Q: The target is an archaeal class IV adenylate cyclase, and the binder is a 64-residue minibinder.

Target sequence: MEVEIKAKIENRENVENKLRELGAIFVGEETEEDIYFQHPSRNFALTDEALRIRNGKVLTYKGPKVDKDTKSREEIEVNIENGNKMREILKKLGFVPVAKVRKIRRIYKIGEVTVSIDHLDLLGDFVEIECIGEYSSSRHKVFQLATLLELREFIRKSYLELLIEKIGRIKDQGL

Starting binder: MSPEEKERRELEAEQNYQQVLQYKAQMEAADAKKARGEYSEETVARLKAEYLRLAGEIFKKFSQ

Computed backbone of the complex, before any changes:
């Protein structure tokens, strides 16, 4: 089971310095471009579900959140050889692309825990901490690390949800 | 895994959790002393780096 939390951060360099002082290993930096799809008859906002194609290479289903203190959910992923054809299949089945979420993600690992430092245009900087394993033990590790990183602003909403709210707020202000 | 081994692992996890909380409290105490003018910025940075290094060793032990 994967345990995951997200927090908004204001000083990315400070968080990365703490990760280095903890002895975390920098794994790499990547750009993630996610295209999210809405089901033709099921309102994913109401069911708390998501379907996305990441970088044209990975199809992901996310189920409803299972934990009120974290953003943990069931995830089902499959690699796809041709993202354009997958998008065409989804369109033929009535799915509609509804958002593109782009982030630059820097990845660190310490023990069994993965820490991602994310930058998203319009939204700013975030950290995600995740651990796969037995729920209770994984939860302890994730929150322990969050405490050491001095994280304060915890967020249960996905980047998709945050982006939709930001865009809606901009439209309401006449921009 | 036997009941005895499960109980031992749970106790170790709780002890490690309490150790991390103690390191966090020491980091907060250093910040408070800086706010009172008792510690310099450099002193706080040195103490926090040491506490983070010690906490990192706990996390590394779980991966081995």
């Amino acid at each position: 089971m994967e345990v995951e939390i997200k927090a908004k951060i204001e000083n990315r360099e400070n968080v990365e310095n703490k990760l280095r002082e903890l002895g975390a290993i920098f794994v790499g930096e990547e750009t993630e471009e996610d295209i999210y799809f809405q089901h033709p008859s099921r309102n994913f906002a109401l069911t708390d579900e998501a379907l996305r194609i990441r970088n044209g290479k990975v199809l992901t289903y996310k189920g409803p959140k299972v934990d009120k203190d974290t953003k943990s959910r069931e995830e089902i992923e499959v690699n796809i050889e041709n993202g354009n054809k997958m998008r065409e299949i989804l369109k033929k089945l009535g799915f509609v692309p509804v958002a593109k979420v782009r982030k630059i993600r820097r990845i660190y690992k310490i023990g069994e825990v993965t820490v991602s430092i994310d930058h998203l245009d319009l939204l700013g900087d975030f950290v995600e901490i995740e651990c796969i394993g037995e729920y209770s033990s994984s939860r302890h590790k994730v929150f322990q690390l969050a405490t050491l990183l001095e994280l304060r602003e915890f967020i249960r909403k996905s980047y998709l949800e945050l982006l939709i709210e930001k865009i809606g707020r901009i439209k309401d202000q006449g921009l | 895994m036997s009941p005895e081994e499960k109980e031992r692992r749970e106790l170790e996890a709780e002890q490690n959790y309490q150790q991390v909380l103690q390191y966090k409290a020491q980091m907060e105490a250093a910040d408070a002393k800086k706010a009172r003018g008792e510690y310099s910025e450099e002193t706080v940075a040195r103490l926090k780096a040491e506490y983070l290094r010690l906490a990192g060793e706990i996390f590394k032990k779980f991966s081995q």

Where do they meet?

A: The binder's two helices lie against the target helices bearing Leu22 and Leu148, and a loop bearing Glu150. All structures and effects described here are computed predictions, with no experimental test behind them.

Q: The first step mutates the binder's alanine 49 to serine and glycine 56 to asparagine. What happens?

A: Both sit on helix 2, where Ala49 rests against the target's Glu21 and Gly56 grazes its Leu22 and Ile110. Predicted affinity falls, and the starting design stays. No reliable binding pose emerges. Asparagine may crowd a tight, nonpolar spot, though either mutation could be responsible.

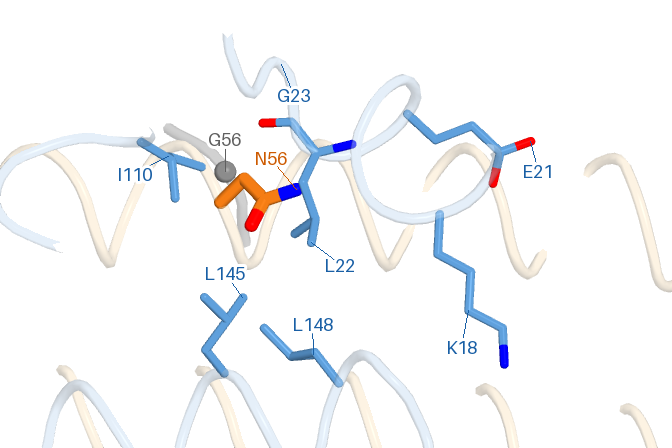
Glycine 56 to asparagine, overlaid on the earlier pose near target Leu22 and Ile110, with the old residue gray, the new orange and the target's blue. Throughout, dashed lines are the polar contacts of just the one model drawn; the text counts only contacts that most of the models share.

Q: What about lysine 48 to glutamate with leucine 52 to isoleucine?

A: On helix 2, Lys48 forms a salt bridge with the target's Glu150, while Leu52 nestles among its Lys18, Glu21, Leu22 and Leu148. The predicted effect is negative, and the binder's placement becomes uncertain. Glutamate would replace attraction with repulsion, and isoleucine branches closer to the backbone, so both are plausible causes.

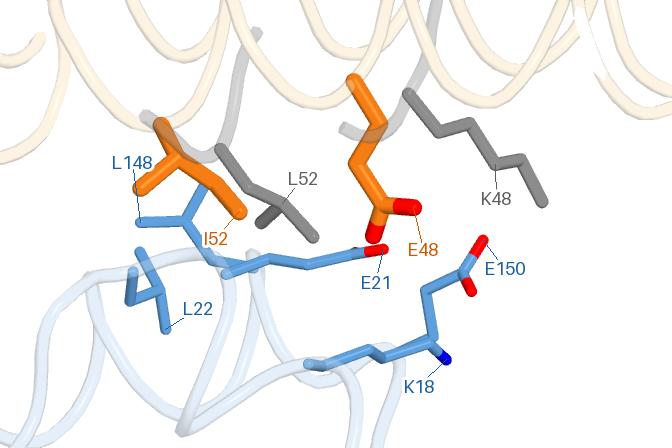
Leucine 52 to isoleucine and lysine 48 to glutamate, overlaid on the earlier pose near target Leu22, Leu148 and Glu150.

Q: And alanine 55 to glycine?

A: This helix 2 alanine touches the target's Leu148. Predicted affinity falls, leaving no dependable pose. Losing the methyl group may cost both packing and helix stability in this sequence.

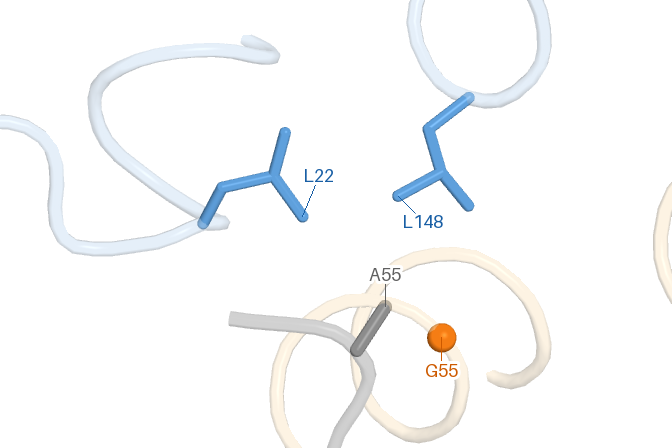
Alanine 55 to glycine, beside target Leu22 and Leu148.

Q: What does lysine 24 to leucine do?

A: Lys24, on helix 1, lies against the target's Thr147. Predicted affinity is essentially unchanged, so the mutation is not kept. Leucine touches target Thr147 and Leu148, while binder Tyr17 gains contact with target His140 and a backbone hydrogen bond to Gln144. The added contacts bring no evident benefit.

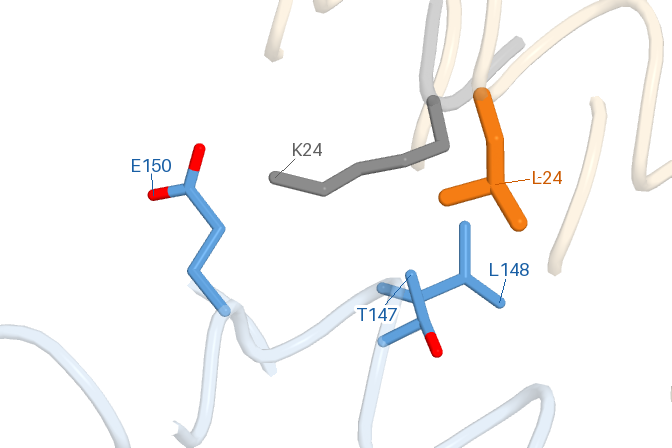
Lysine 24 to leucine, near target Thr147, Leu148 and Glu150.

Q: How about valine 20 to methionine with alanine 55 to valine?

A: Both original residues touch the target's Leu148, and Val20, on helix 1, also meets its Gln144. The pair has a negative predicted effect, with no clear binding arrangement. Two larger side chains may overfill the space around that leucine.

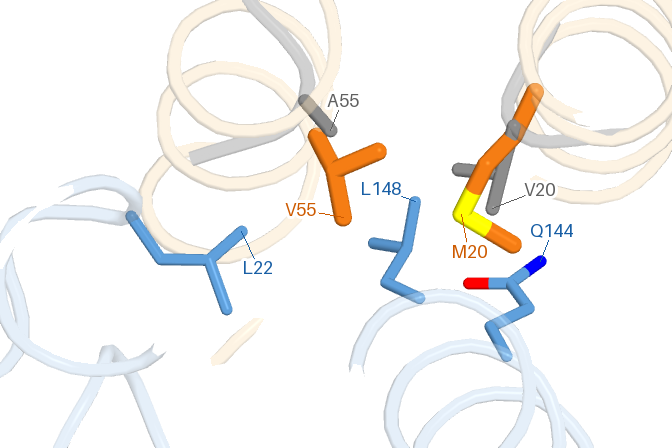
Valine 20 to methionine and alanine 55 to valine, overlaid on the earlier pose near target Leu22, Gln144 and Leu148.

Q: And asparagine 16 to aspartate?

A: Asn16, on helix 1, only brushes the target's Gln144. Predicted affinity rises, making this the best design so far. Aspartate has no lasting contact with the target, so the contacts do not explain the gain.

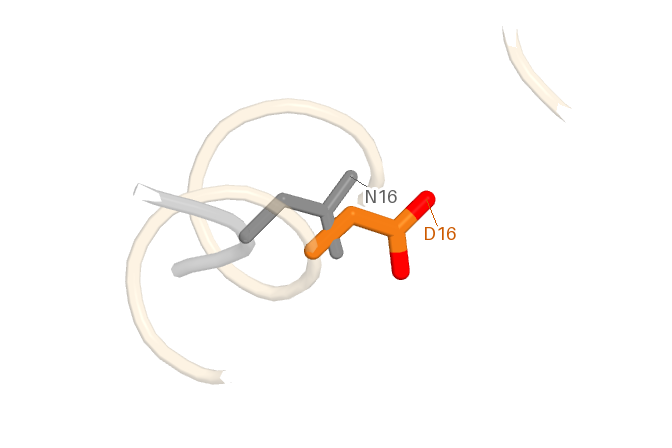
Asparagine 16 to aspartate, with no target residue near enough to draw.

Q: With Asp16 carried forward, what comes of valine 20 to tyrosine and glycine 56 to isoleucine?

A: Val20 sits against target Gln144 and Leu148, and Gly56 skims target Leu22 and Ile110. Predicted affinity falls sharply, and both mutations are dropped. The binder cannot be placed reliably, perhaps because added bulk holds its helices off the surface.

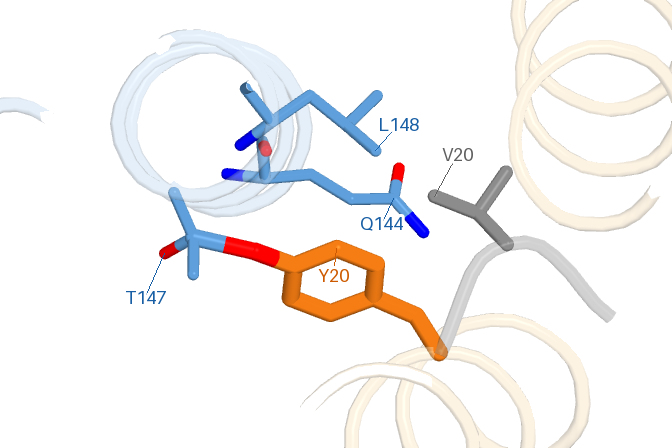
Valine 20 to tyrosine, near target Gln144, Thr147 and Leu148.

Q: What about leucine 52 to threonine alone?

A: Leu52 occupies the patch formed by target Lys18, Glu21, Leu22 and Leu148. The predicted effect is strongly negative, and the pose is unresolved. Smaller and more polar, threonine probably cannot replace leucine's hydrophobic packing.

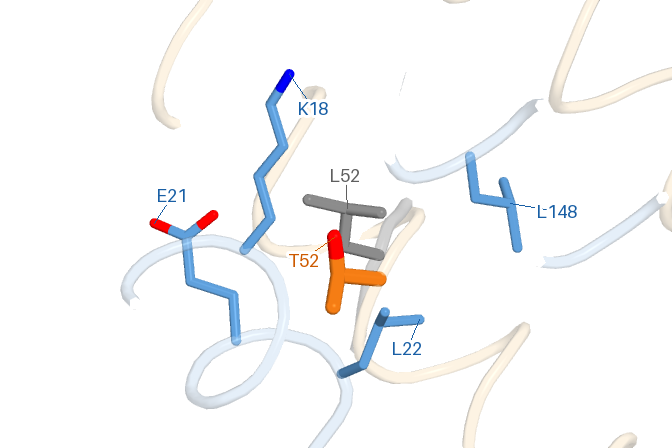
Leucine 52 to threonine, overlaid on the earlier pose among target Lys18, Glu21, Leu22 and Leu148.

Q: And glutamate 28 to aspartate with alanine 55 to glycine?

A: Glu28, on helix 1, has no consistent target partner, while Ala55 touches target Leu148. Predicted affinity rises sharply, and both mutations enter the best design so far.

Asp28 lies near the target's like-charged Glu150, and Gly55 only grazes its Leu22 and Leu148. Binder Val20, Lys24 and Met27 gain contacts with target Thr147, Glu150 and Leu148, respectively, while binder Tyr17 stops packing against target Gln144. The helices may be settling differently. Glycine alone is unfavorable in the starting design, so its effect may depend on Asp28 or Asp16, and neither new mutation can take sole credit.

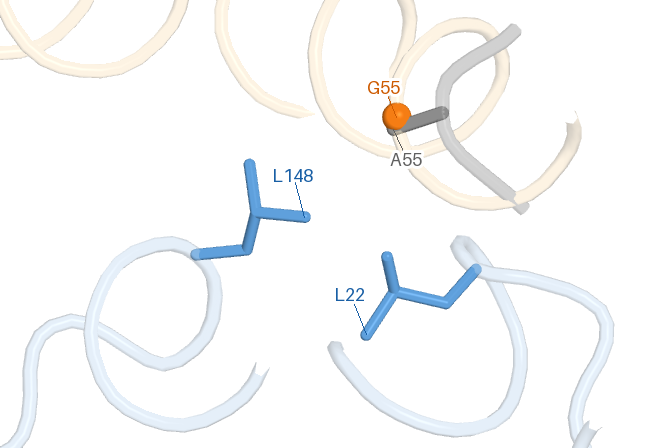
Alanine 55 to glycine, with target Leu22 and Leu148.

Q: From there, what about leucine 52 to tryptophan with lysine 60 to leucine?

A: Leu52 sits in its patch around target Leu22 and Leu148, and Lys60, further along helix 2, touches target Gly23. There is a large fall in predicted affinity, with no trustworthy pose. Tryptophan may be too bulky, though this step cannot separate the mutations.

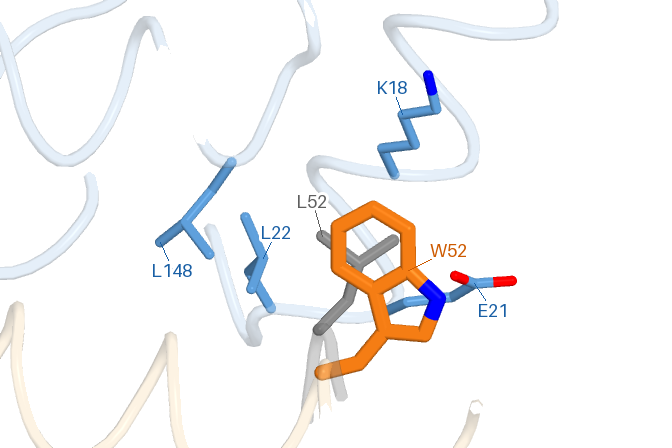
Leucine 52 to tryptophan, among target Lys18, Glu21, Leu22 and Leu148.

Q: And leucine 52 to tryptophan by itself?

A: Leucine starts with the same contacts. Again the predicted effect is strongly negative and the pose uncertain, so tryptophan alone suffices for a large loss. The patch seems to require a particular shape as well as hydrophobicity.

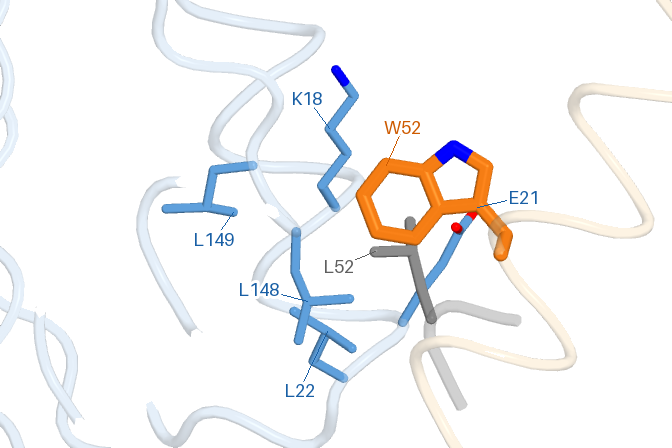
Leucine 52 to tryptophan, near target Leu22, Leu148 and Leu149.

Q: What follows from valine 20 to arginine and lysine 48 to arginine?

A: Val20 now touches target Gln144, Thr147 and Leu148, while Lys48 lies against target Glu150 in a salt bridge. Predicted affinity falls steeply, without a settled pose. Position 48 keeps its charge, so a long, charged group in valine's place is the likelier problem, though it is not isolated.

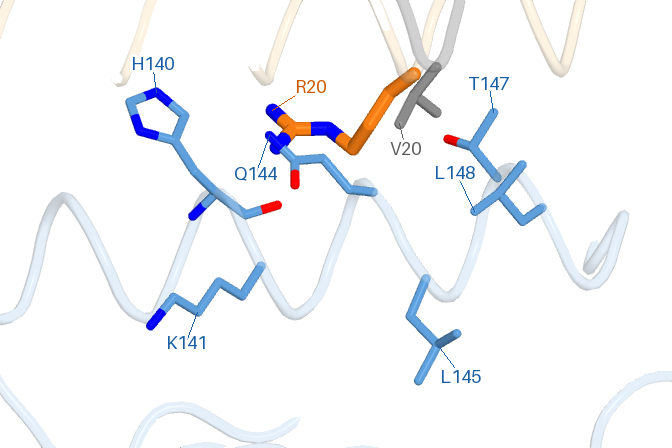
Valine 20 to arginine, overlaid on the earlier pose near target Gln144, Thr147 and Leu148.

Q: How about leucine 52 to valine with arginine 53 to phenylalanine?

A: Leu52 fills its usual patch, and neighboring Arg53 just reaches the target's Glu21. The predicted effect is strongly negative, and no convincing complex forms. Valine may be too short, like threonine, although phenylalanine could contribute.

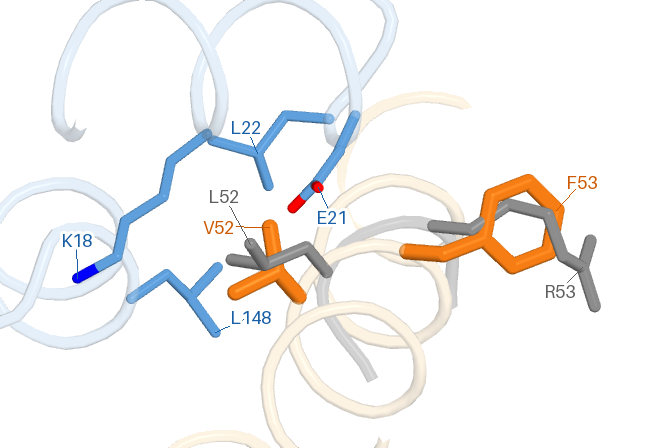
Leucine 52 to valine and arginine 53 to phenylalanine, near target Glu21, Leu22 and Leu148.

Q: And phenylalanine 59 to tryptophan?

A: From helix 2, Phe59 presses against target Ile110, Val113, Lys141, Gln144 and Leu145. Predicted affinity falls a long way, and the binder's position is in doubt. The larger ring probably does not fit this pocket.

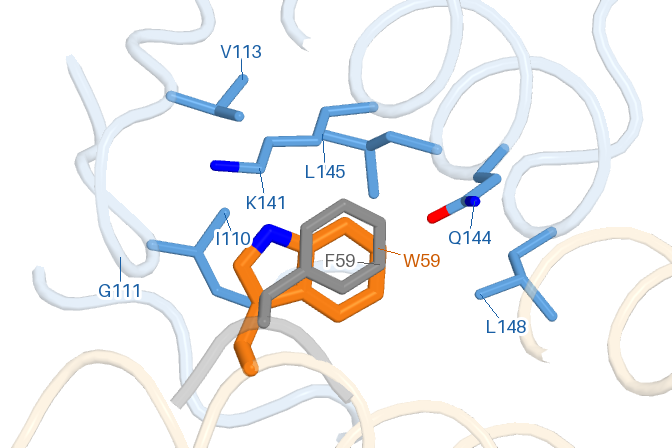
Phenylalanine 59 to tryptophan, among target Ile110, Val113, Lys141, Gln144 and Leu145.

Q: What of arginine 53 to histidine with isoleucine 58 to tryptophan?

A: These helix 2 residues lightly touch target Glu21 and Gln144, respectively. Together the mutations have a strongly negative predicted effect and yield no reliable pose. Such light contacts explain little, though tryptophan might crowd the interface.

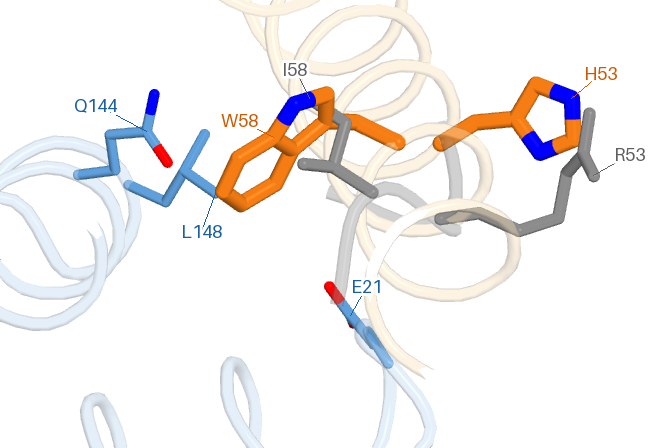
Isoleucine 58 to tryptophan and arginine 53 to histidine, near target Glu21, Gln144 and Leu148.

Q: And aspartate 16 to serine with lysine 24 to arginine?

A: In the best design so far, Asp16 brushes target Gln144, and Lys24 rests on target Thr147 and Glu150. Predicted affinity rises, and both mutations are kept.

Ser16 hydrogen-bonds to target Gln144. Arg24 retains lysine's contacts and hydrogen-bonds to the backbone of target Thr147 and Leu151, despite the target's positive Arg152 nearby. Binder Glu10 gains a hydrogen bond to target Ser136, and binder Ala13 and Tyr17 meet target His140 and Phe143. Binder Met27, Ala49 and Phe59 lose contact with target Leu148, Glu21 and Val113, respectively. The new hydrogen bonds may outweigh those losses, but each mutation's share is unknown.

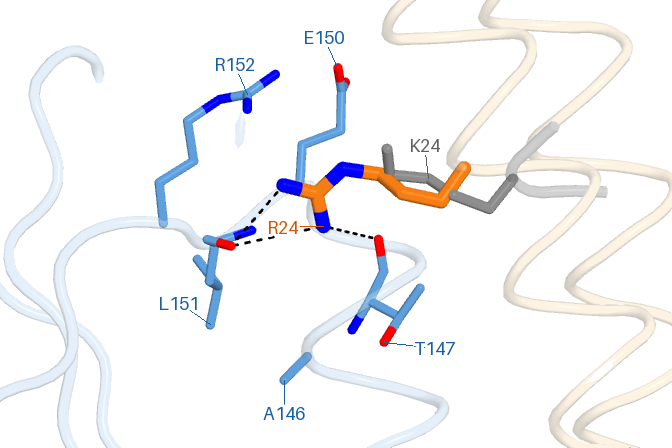
Lysine 24 to arginine, near target Thr147, Glu150, Leu151 and Arg152.

Q: What about glutamate 10 to alanine with serine 16 to alanine?

A: These helix 1 residues hydrogen-bond to target Ser136 and Gln144, respectively. Predicted affinity falls, so neither mutation stays. Ala10 has no stable contact and Ala16 only grazes target Gln144. Binder Glu14 gains a hydrogen bond to target His140, which binder Tyr17 also touches, but this apparently cannot make up for the lost bonds.

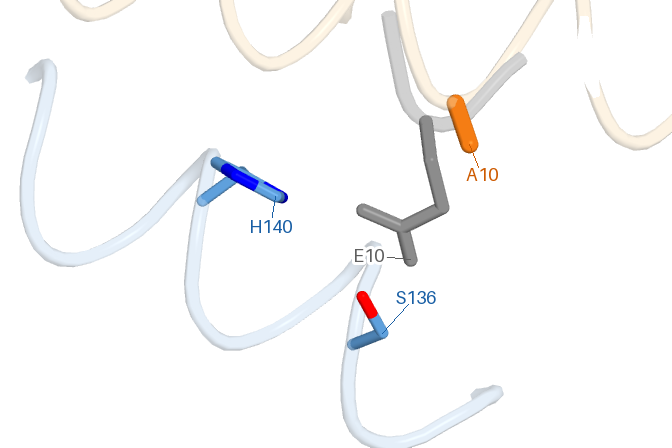
Glutamate 10 to alanine, near target Ser136 and His140.

Q: Which design is best overall?

A: The one carrying Ser16, Arg24, Asp28 and Gly55. Its predicted affinity is far above the starting design's, and its interface is modelled with confidence.

Final binder: MSPEEKERRELEAEQSYQQVLQYRAQMDAADAKKARGEYSEETVARLKAEYLRLGGEIFKKFSQ

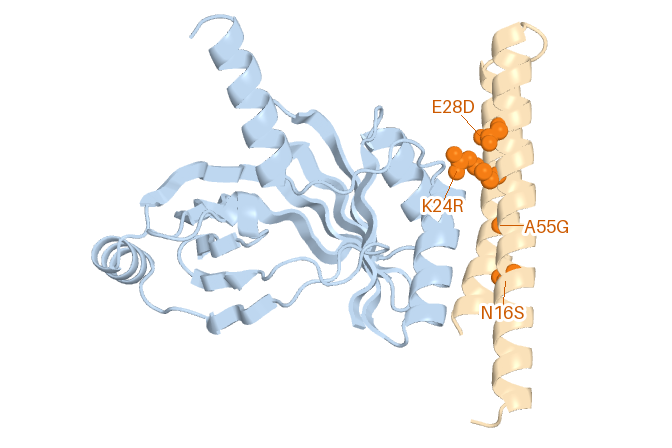
The whole final complex, with the target pale blue, the binder pale orange and side chains that differ from the start as orange spheres.

Q: What does this target want from a binder?

A: The predictions favor a closely fitted hydrophobic core: leucine at 52 against target Leu22 and Leu148, phenylalanine at 59 against target Ile110 and Leu145, and compact valine at 20 against target Leu148.

Around it, they favor polar partners: Glu10 and Ser16 for target Ser136 and Gln144, and Arg24 for the target backbone. In the final model, Lys48 and Asp28 form salt bridges with target Glu150 and Arg152, respectively. Glycine at 55 is favored only in designs that also carry Asp28.

The clearest things to avoid are resizing Leu52 and enlarging Phe59. The predictions also disfavor extra bulk at 20, 55, 56 or 58 and a negative charge at 48, though that evidence comes only from paired mutations.